The patch of bacterial serine acetyltransferase covered by this binder is mostly helical. It mixes greasy side chains, including a phenylalanine, a valine and a leucine, with positively charged arginine and lysine.

The target sequence: MRKITSSGKRADYTTAGVPVFKHLREEIDGIMARDPAARSRAEVALCYPGFHAIVMHRVARYCWDRRWHLMARAVSQIARALTGIEIHPGATIGRRFFIDHGMGVVIGETAEIGDDVMLYHGVTLGGTSLNQGKRHPTLESGVIVGAGAKVLGAITIGRGARVGANAVVVADVAPGIAVVGIPAKAVVTRDRVETQKFMPYGTPCGDIPDPVARALNGLLDQVSTLRRRVEELESERGDAHNSSVYETSGVSNGSARPDNGVREPVSADGGPAASC

The starting minibinder, 75 residues long: LHYEPPKGGTRRERSMAALMPFAAAYLISGDDNEEDLEALNAMLEAIIDDSGSEEDLRAFVDQINRMLDRIAAAQ

All structures and outcomes here were computed rather than measured, with each effect resting on how a structure prediction rated the interface.

In the starting model, the binder's first helix laid A23, Y26, L27 and I28 against the target. A loop carrying S29 and D32 passed the target's R25, and the second helix added L37, L40, L44 and I48. A script chose the swaps, always applying them to the best design so far, which I'll call the parent.

The first design swapped L to Y at position 40. Here's my read: probably a large loss in predicted affinity. In the parent, this second-helix leucine rested against the target's F21, but with tyrosine the model found no convincing way to dock the binder. A bigger ring with a polar tip may not have fitted the space beside F21.

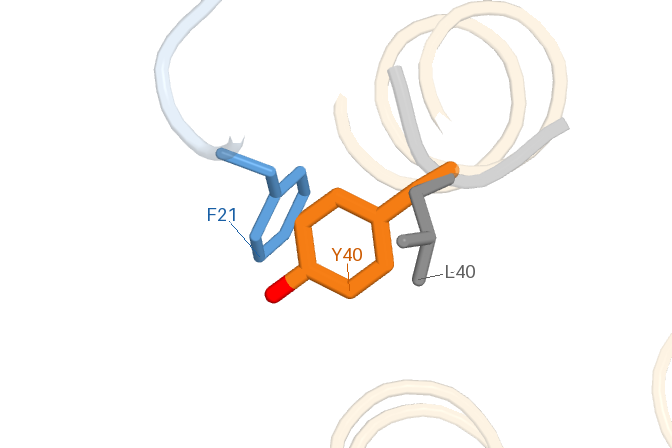
L to Y at position 40, laid onto the parent's pose near the target's F21, with the old side chain gray, the new one orange and target residues blue. Each close-up shows one of several predicted models, with close polar atoms joined by dashes; a bond that most other predictions lack is treated as absent in the text.

Next came G to Q at position 30. Under this variant, interaction with the target was predicted to be strongly disfavoured. The loop glycine had only grazed the target's R25 and R41, yet replacing it left no reliable pose. Glycine can adopt backbone angles that other residues find costly, so the loop may have needed either that freedom or the absence of a side chain.

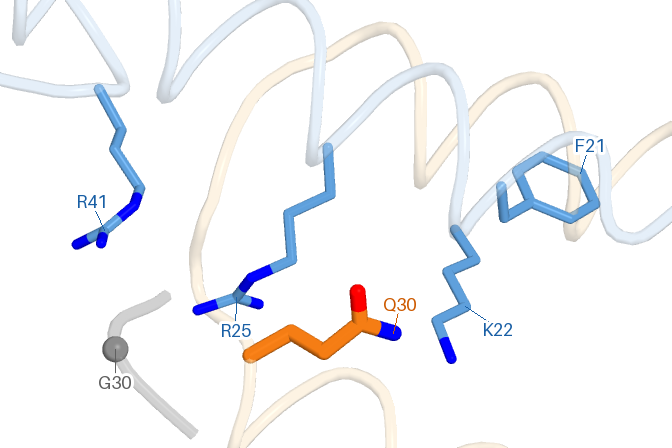
G to Q at position 30, overlaid on the parent's pose with the target's F21, K22, R25 and R41.

Another design paired L to M at position 40 with N to L at position 41. The prediction classed it as strongly affinity-reducing. In the parent, L40 had leaned on the target's F21 while N41 brushed P19, V20 and F21. Both new side chains were hydrophobic, but no dependable complex formed in the model, and the two swaps' effects could not be separated.

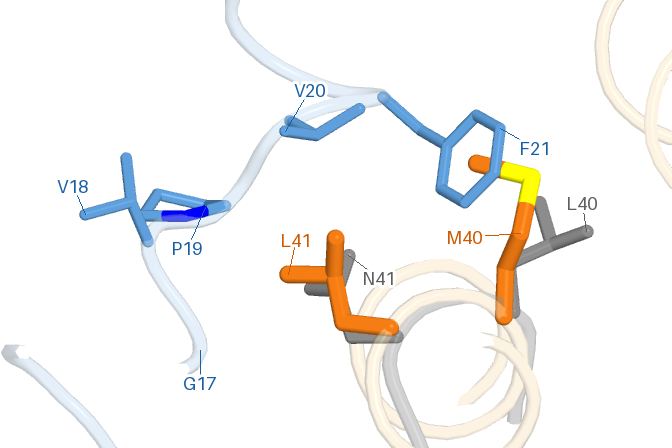
L to M at position 40 and N to L at position 41, overlaid on the parent's pose beside the target's G17 through F21.

Then came N to Y at position 41 with L to H at position 44. My read on this pair: probably a steep drop in modelled affinity. The binder's L44 had covered the target's V20 and F21, and the variant could not be placed with confidence. A more polar histidine may have suited that greasy spot poorly, or tyrosine may have crowded the neighbouring helical turn.

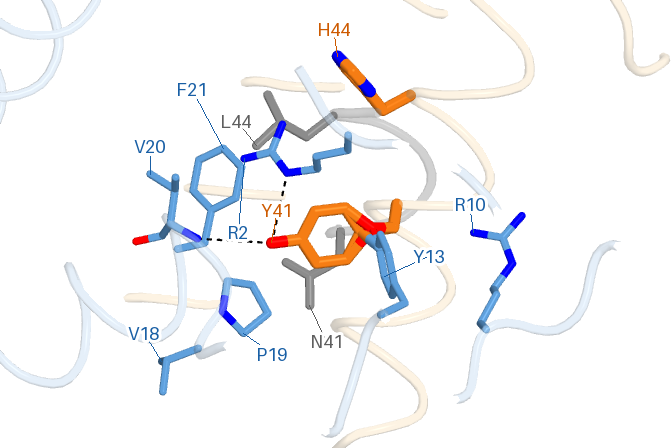
N to Y at position 41 and L to H at position 44, with target residues including V18, P19, V20 and F21.

With L to V at position 40, interaction with the target was predicted to be disfavoured. Valine still reached the target's F21, but the binder shifted. Its F22 gained contact with F21, and its Y26 and D31 made new hydrogen bonds to the target's R25. Meanwhile the binder's L37 came off F21, and L44 left both V20 and F21. The new contacts apparently did not repay the lost leucine packing.

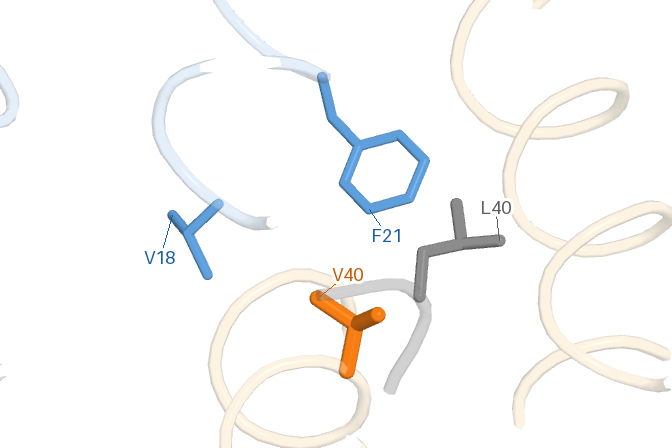
L to V at position 40, beside the target's V18 and F21.

The following design combined R to K at position 11 with E to I at position 38, and was computed to be sharply affinity-reducing. Neither original residue, in the first and second helices respectively, had kept a steady hold on the target. The variant had no trustworthy pose, and the contacts did not explain why.

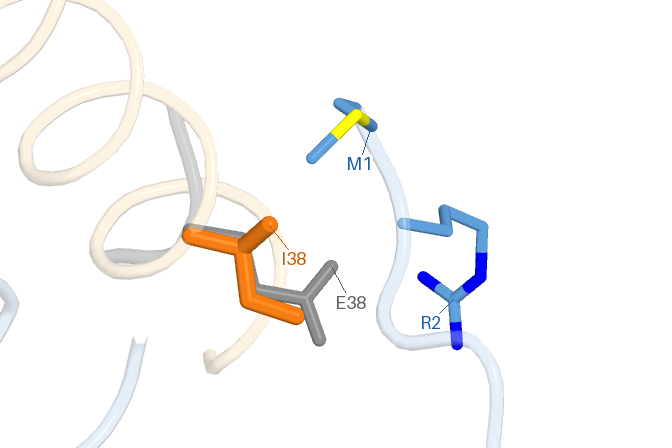
E to I at position 38, overlaid on the parent's pose with the target's M1 and R2.

Here's my read on D to P at position 32 plus L to V at position 40: probably a large loss in predicted affinity. The binder's D32 had lain against the target's R25, and L40 against F21. Valine alone had still allowed a docked complex, whereas this pair gave no convincing one. That suggested proline added damage, perhaps by stiffening the loop or removing a negative charge near the arginine.

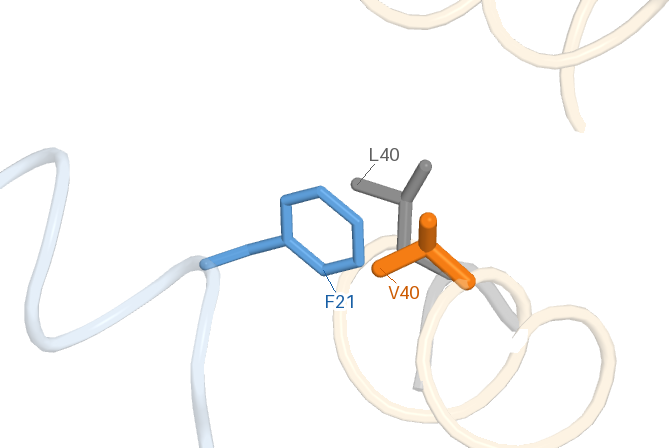
L to V at position 40, overlaid on the parent's pose next to the target's F21.

Under the variant with Y to W at position 26 and L to S at position 44, predicted binding was essentially unaffected. Tryptophan did what tyrosine had done, touching the target's F21 and R25 and keeping a backbone hydrogen bond to R25. Serine kept contact with the target's F21 but lost V20, and another backbone bond to R25 passed from the binder's S29 to D31. Both swaps may have been harmless, or they may have cancelled out. The starting design remained the parent.

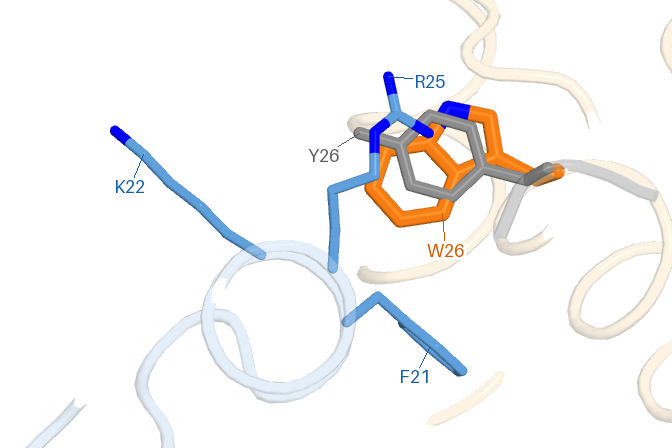
Y to W at position 26, with the target's F21, K22 and R25.

The next design joined N to D at position 41 with I to L at position 64. The prediction classed it as strongly affinity-enhancing. Where asparagine had skimmed the target's P19, V20 and F21, the similarly sized aspartate settled against P19. Position 64, in the third helix, had no lasting target contact before or after. That made position 41 the more visible candidate, though neither swap was tested alone and a proline offers no obvious reward for a negative charge. Both swaps were carried forward in the new parent.

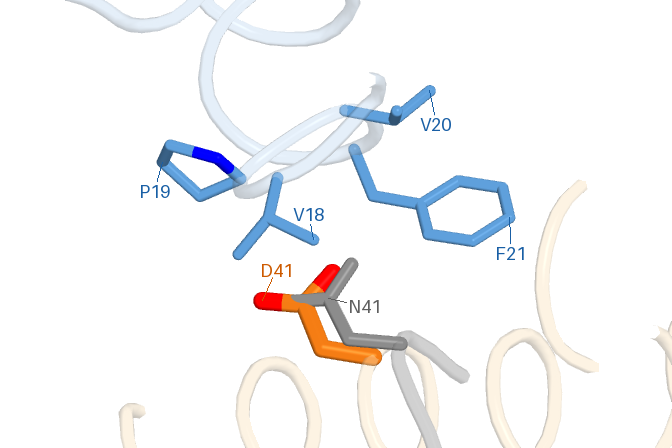
N to D at position 41, beside the target's V18, P19, V20 and F21.

On that parent came P to H at position 21 and D to N at position 41. My read: probably a loss in computed affinity. The binder's position 21 had no steady target contact either way, while the restored asparagine only brushed the target's V18 through F21. The pose moved, with the binder's G30 gaining a backbone hydrogen bond to R25 and L44 losing V20. This fitted a useful role for aspartate, although the histidine could also have contributed.

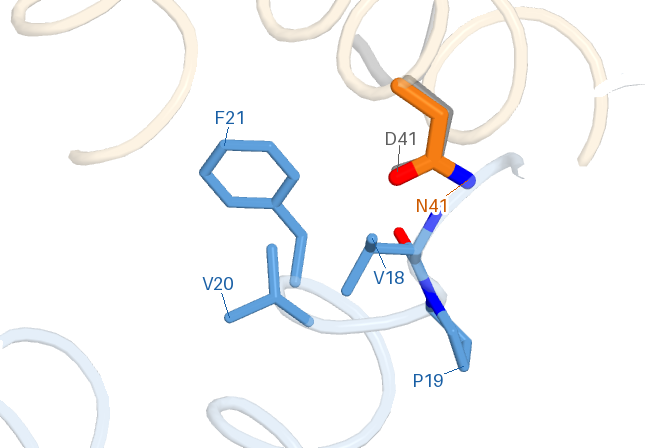
D to N at position 41, with the target's V18, P19, V20 and F21.

With S to Q at position 29, the modelled interaction was disfavoured. The loop serine had made a backbone hydrogen bond to the target's R25, whereas glutamine held no steady contact. The binder's G30 picked up a backbone bond to R25 and its I28 reached the target's A45, but its D32 now sat near the target's D29. Repulsion between those two acids may have helped outweigh the gains.

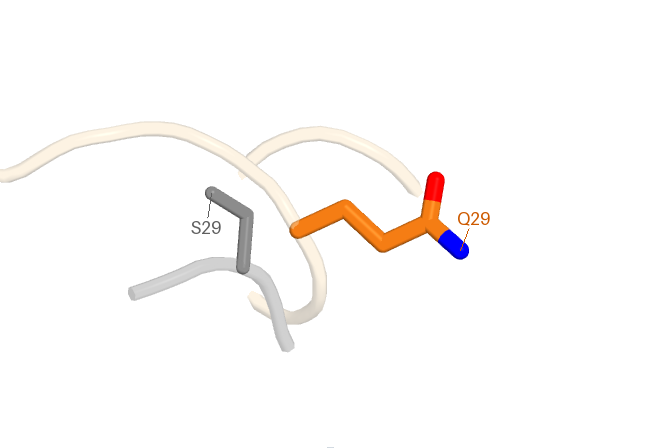
S to Q at position 29, with no target residue near enough to draw.

Swapping L to E at position 27 gave a mutant predicted to be severely affinity-reducing. This first-helix leucine had nestled against the target's L24, R25 and I28, and with glutamate no credible pose emerged. An acid might look like a good partner for R25, but burying its charge against two hydrophobic residues probably cost more than any attraction returned.

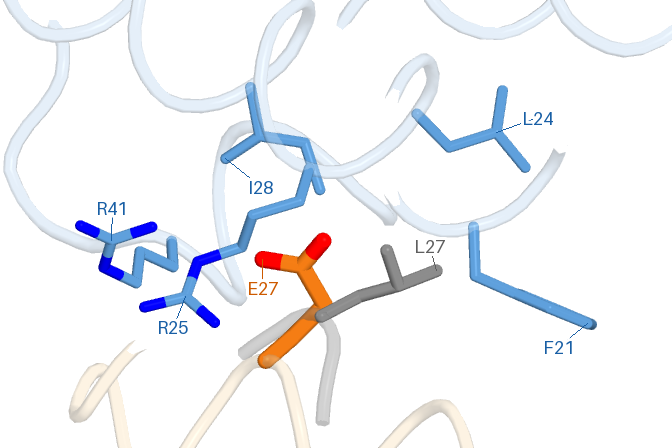
L to E at position 27, overlaid on the parent's pose among the target's F21, L24, R25, I28 and R41.

For G to Q at position 30 together with D to L at position 32, my read was a probable large loss in predicted affinity. In the parent, both loop residues lightly touched the target's R25, and G30 also grazed R41. The model could not settle on a complex. Glutamine alone had done the same to the starting design, so this said little about the leucine.

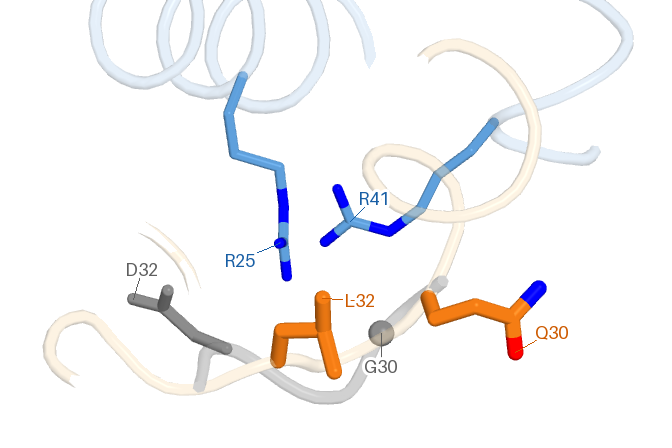
G to Q at position 30 and D to L at position 32, overlaid on the parent's pose near the target's R25 and R41.

Under the variant with M to F at position 20, interaction with the target was predicted to be favoured. Neither side chain at this first-helix position made steady contact with the target, so the contacts offered no explanation. Phenylalanine might have firmed up the binder's own packing, but that is a guess. The swap was kept, and this design became the parent.

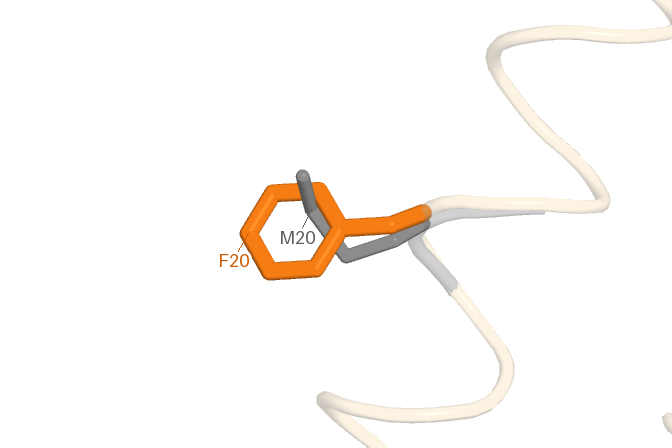
M to F at position 20, with no target residue close enough to show.

A design with L to D at position 37 and D to N at position 41 was classed by the prediction as strongly affinity-reducing. The binder's L37 had pressed against the target's F21 and K22, and D41 against P19. With both replaced, there was no reliable pose. A charge beside the phenylalanine ring was a plausible culprit, even with lysine nearby, but the return to asparagine may have shared the blame.

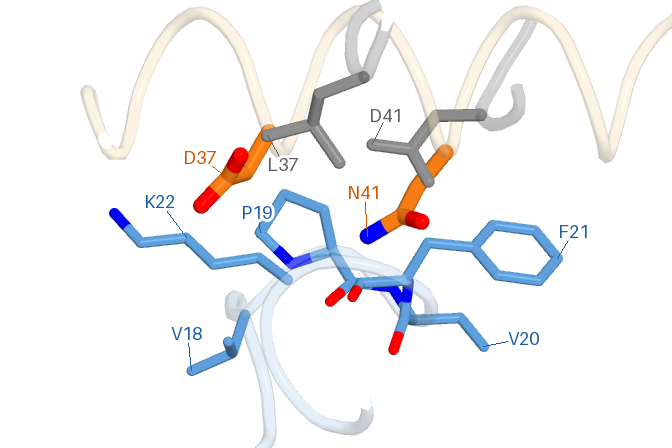
L to D at position 37 and D to N at position 41, overlaid on the parent's pose with the target's V18 through K22.

The best design overall carried M to F at position 20, N to D at position 41 and I to L at position 64. Its predicted binding was far better than that of the start, and its interface was modelled with confidence.

Its sequence: LHYEPPKGGTRRERSMAALFPFAAAYLISGDDNEEDLEALDAMLEAIIDDSGSEEDLRAFVDQLNRMLDRIAAAQ

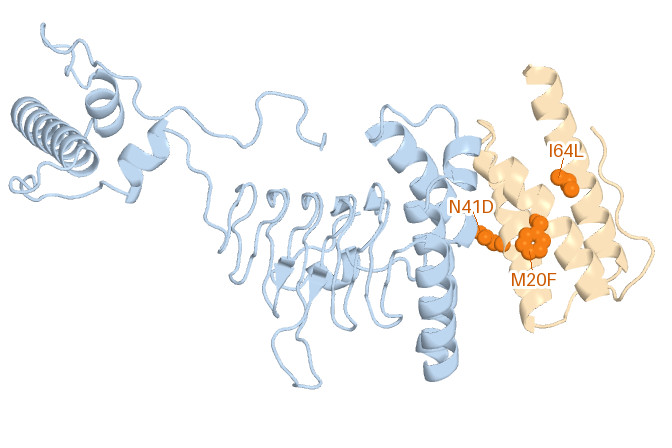
The whole final complex, with the target pale blue, the binder pale orange and the side chains that differ from the start shown as orange spheres.

The predictions favoured a binder that surrounded the target's F21 with hydrophobic side chains, here L19, A23 and Y26 from the first helix and L37, L40 and L44 from the second. Beside that cluster, the binder's L27 covered the target's L24, R25 and I28, while the binder's own I28 met R41 and A42. Leucine was preferred at position 40 over both larger tyrosine and smaller valine. Positions 26 and 44 were more forgiving, accepting tryptophan and serine as a pair.

Around that core, the predictions favoured glycine at binder position 30 and serine at 29, in the loop passing the target's R25. They also favoured phenylalanine at position 20, and aspartate at 41 against the target's P19, at least in the company of leucine at 64. The things to avoid were glutamine at either of those loop positions, a negative charge at position 27 and, less certainly, aspartate at 37 or proline at 32.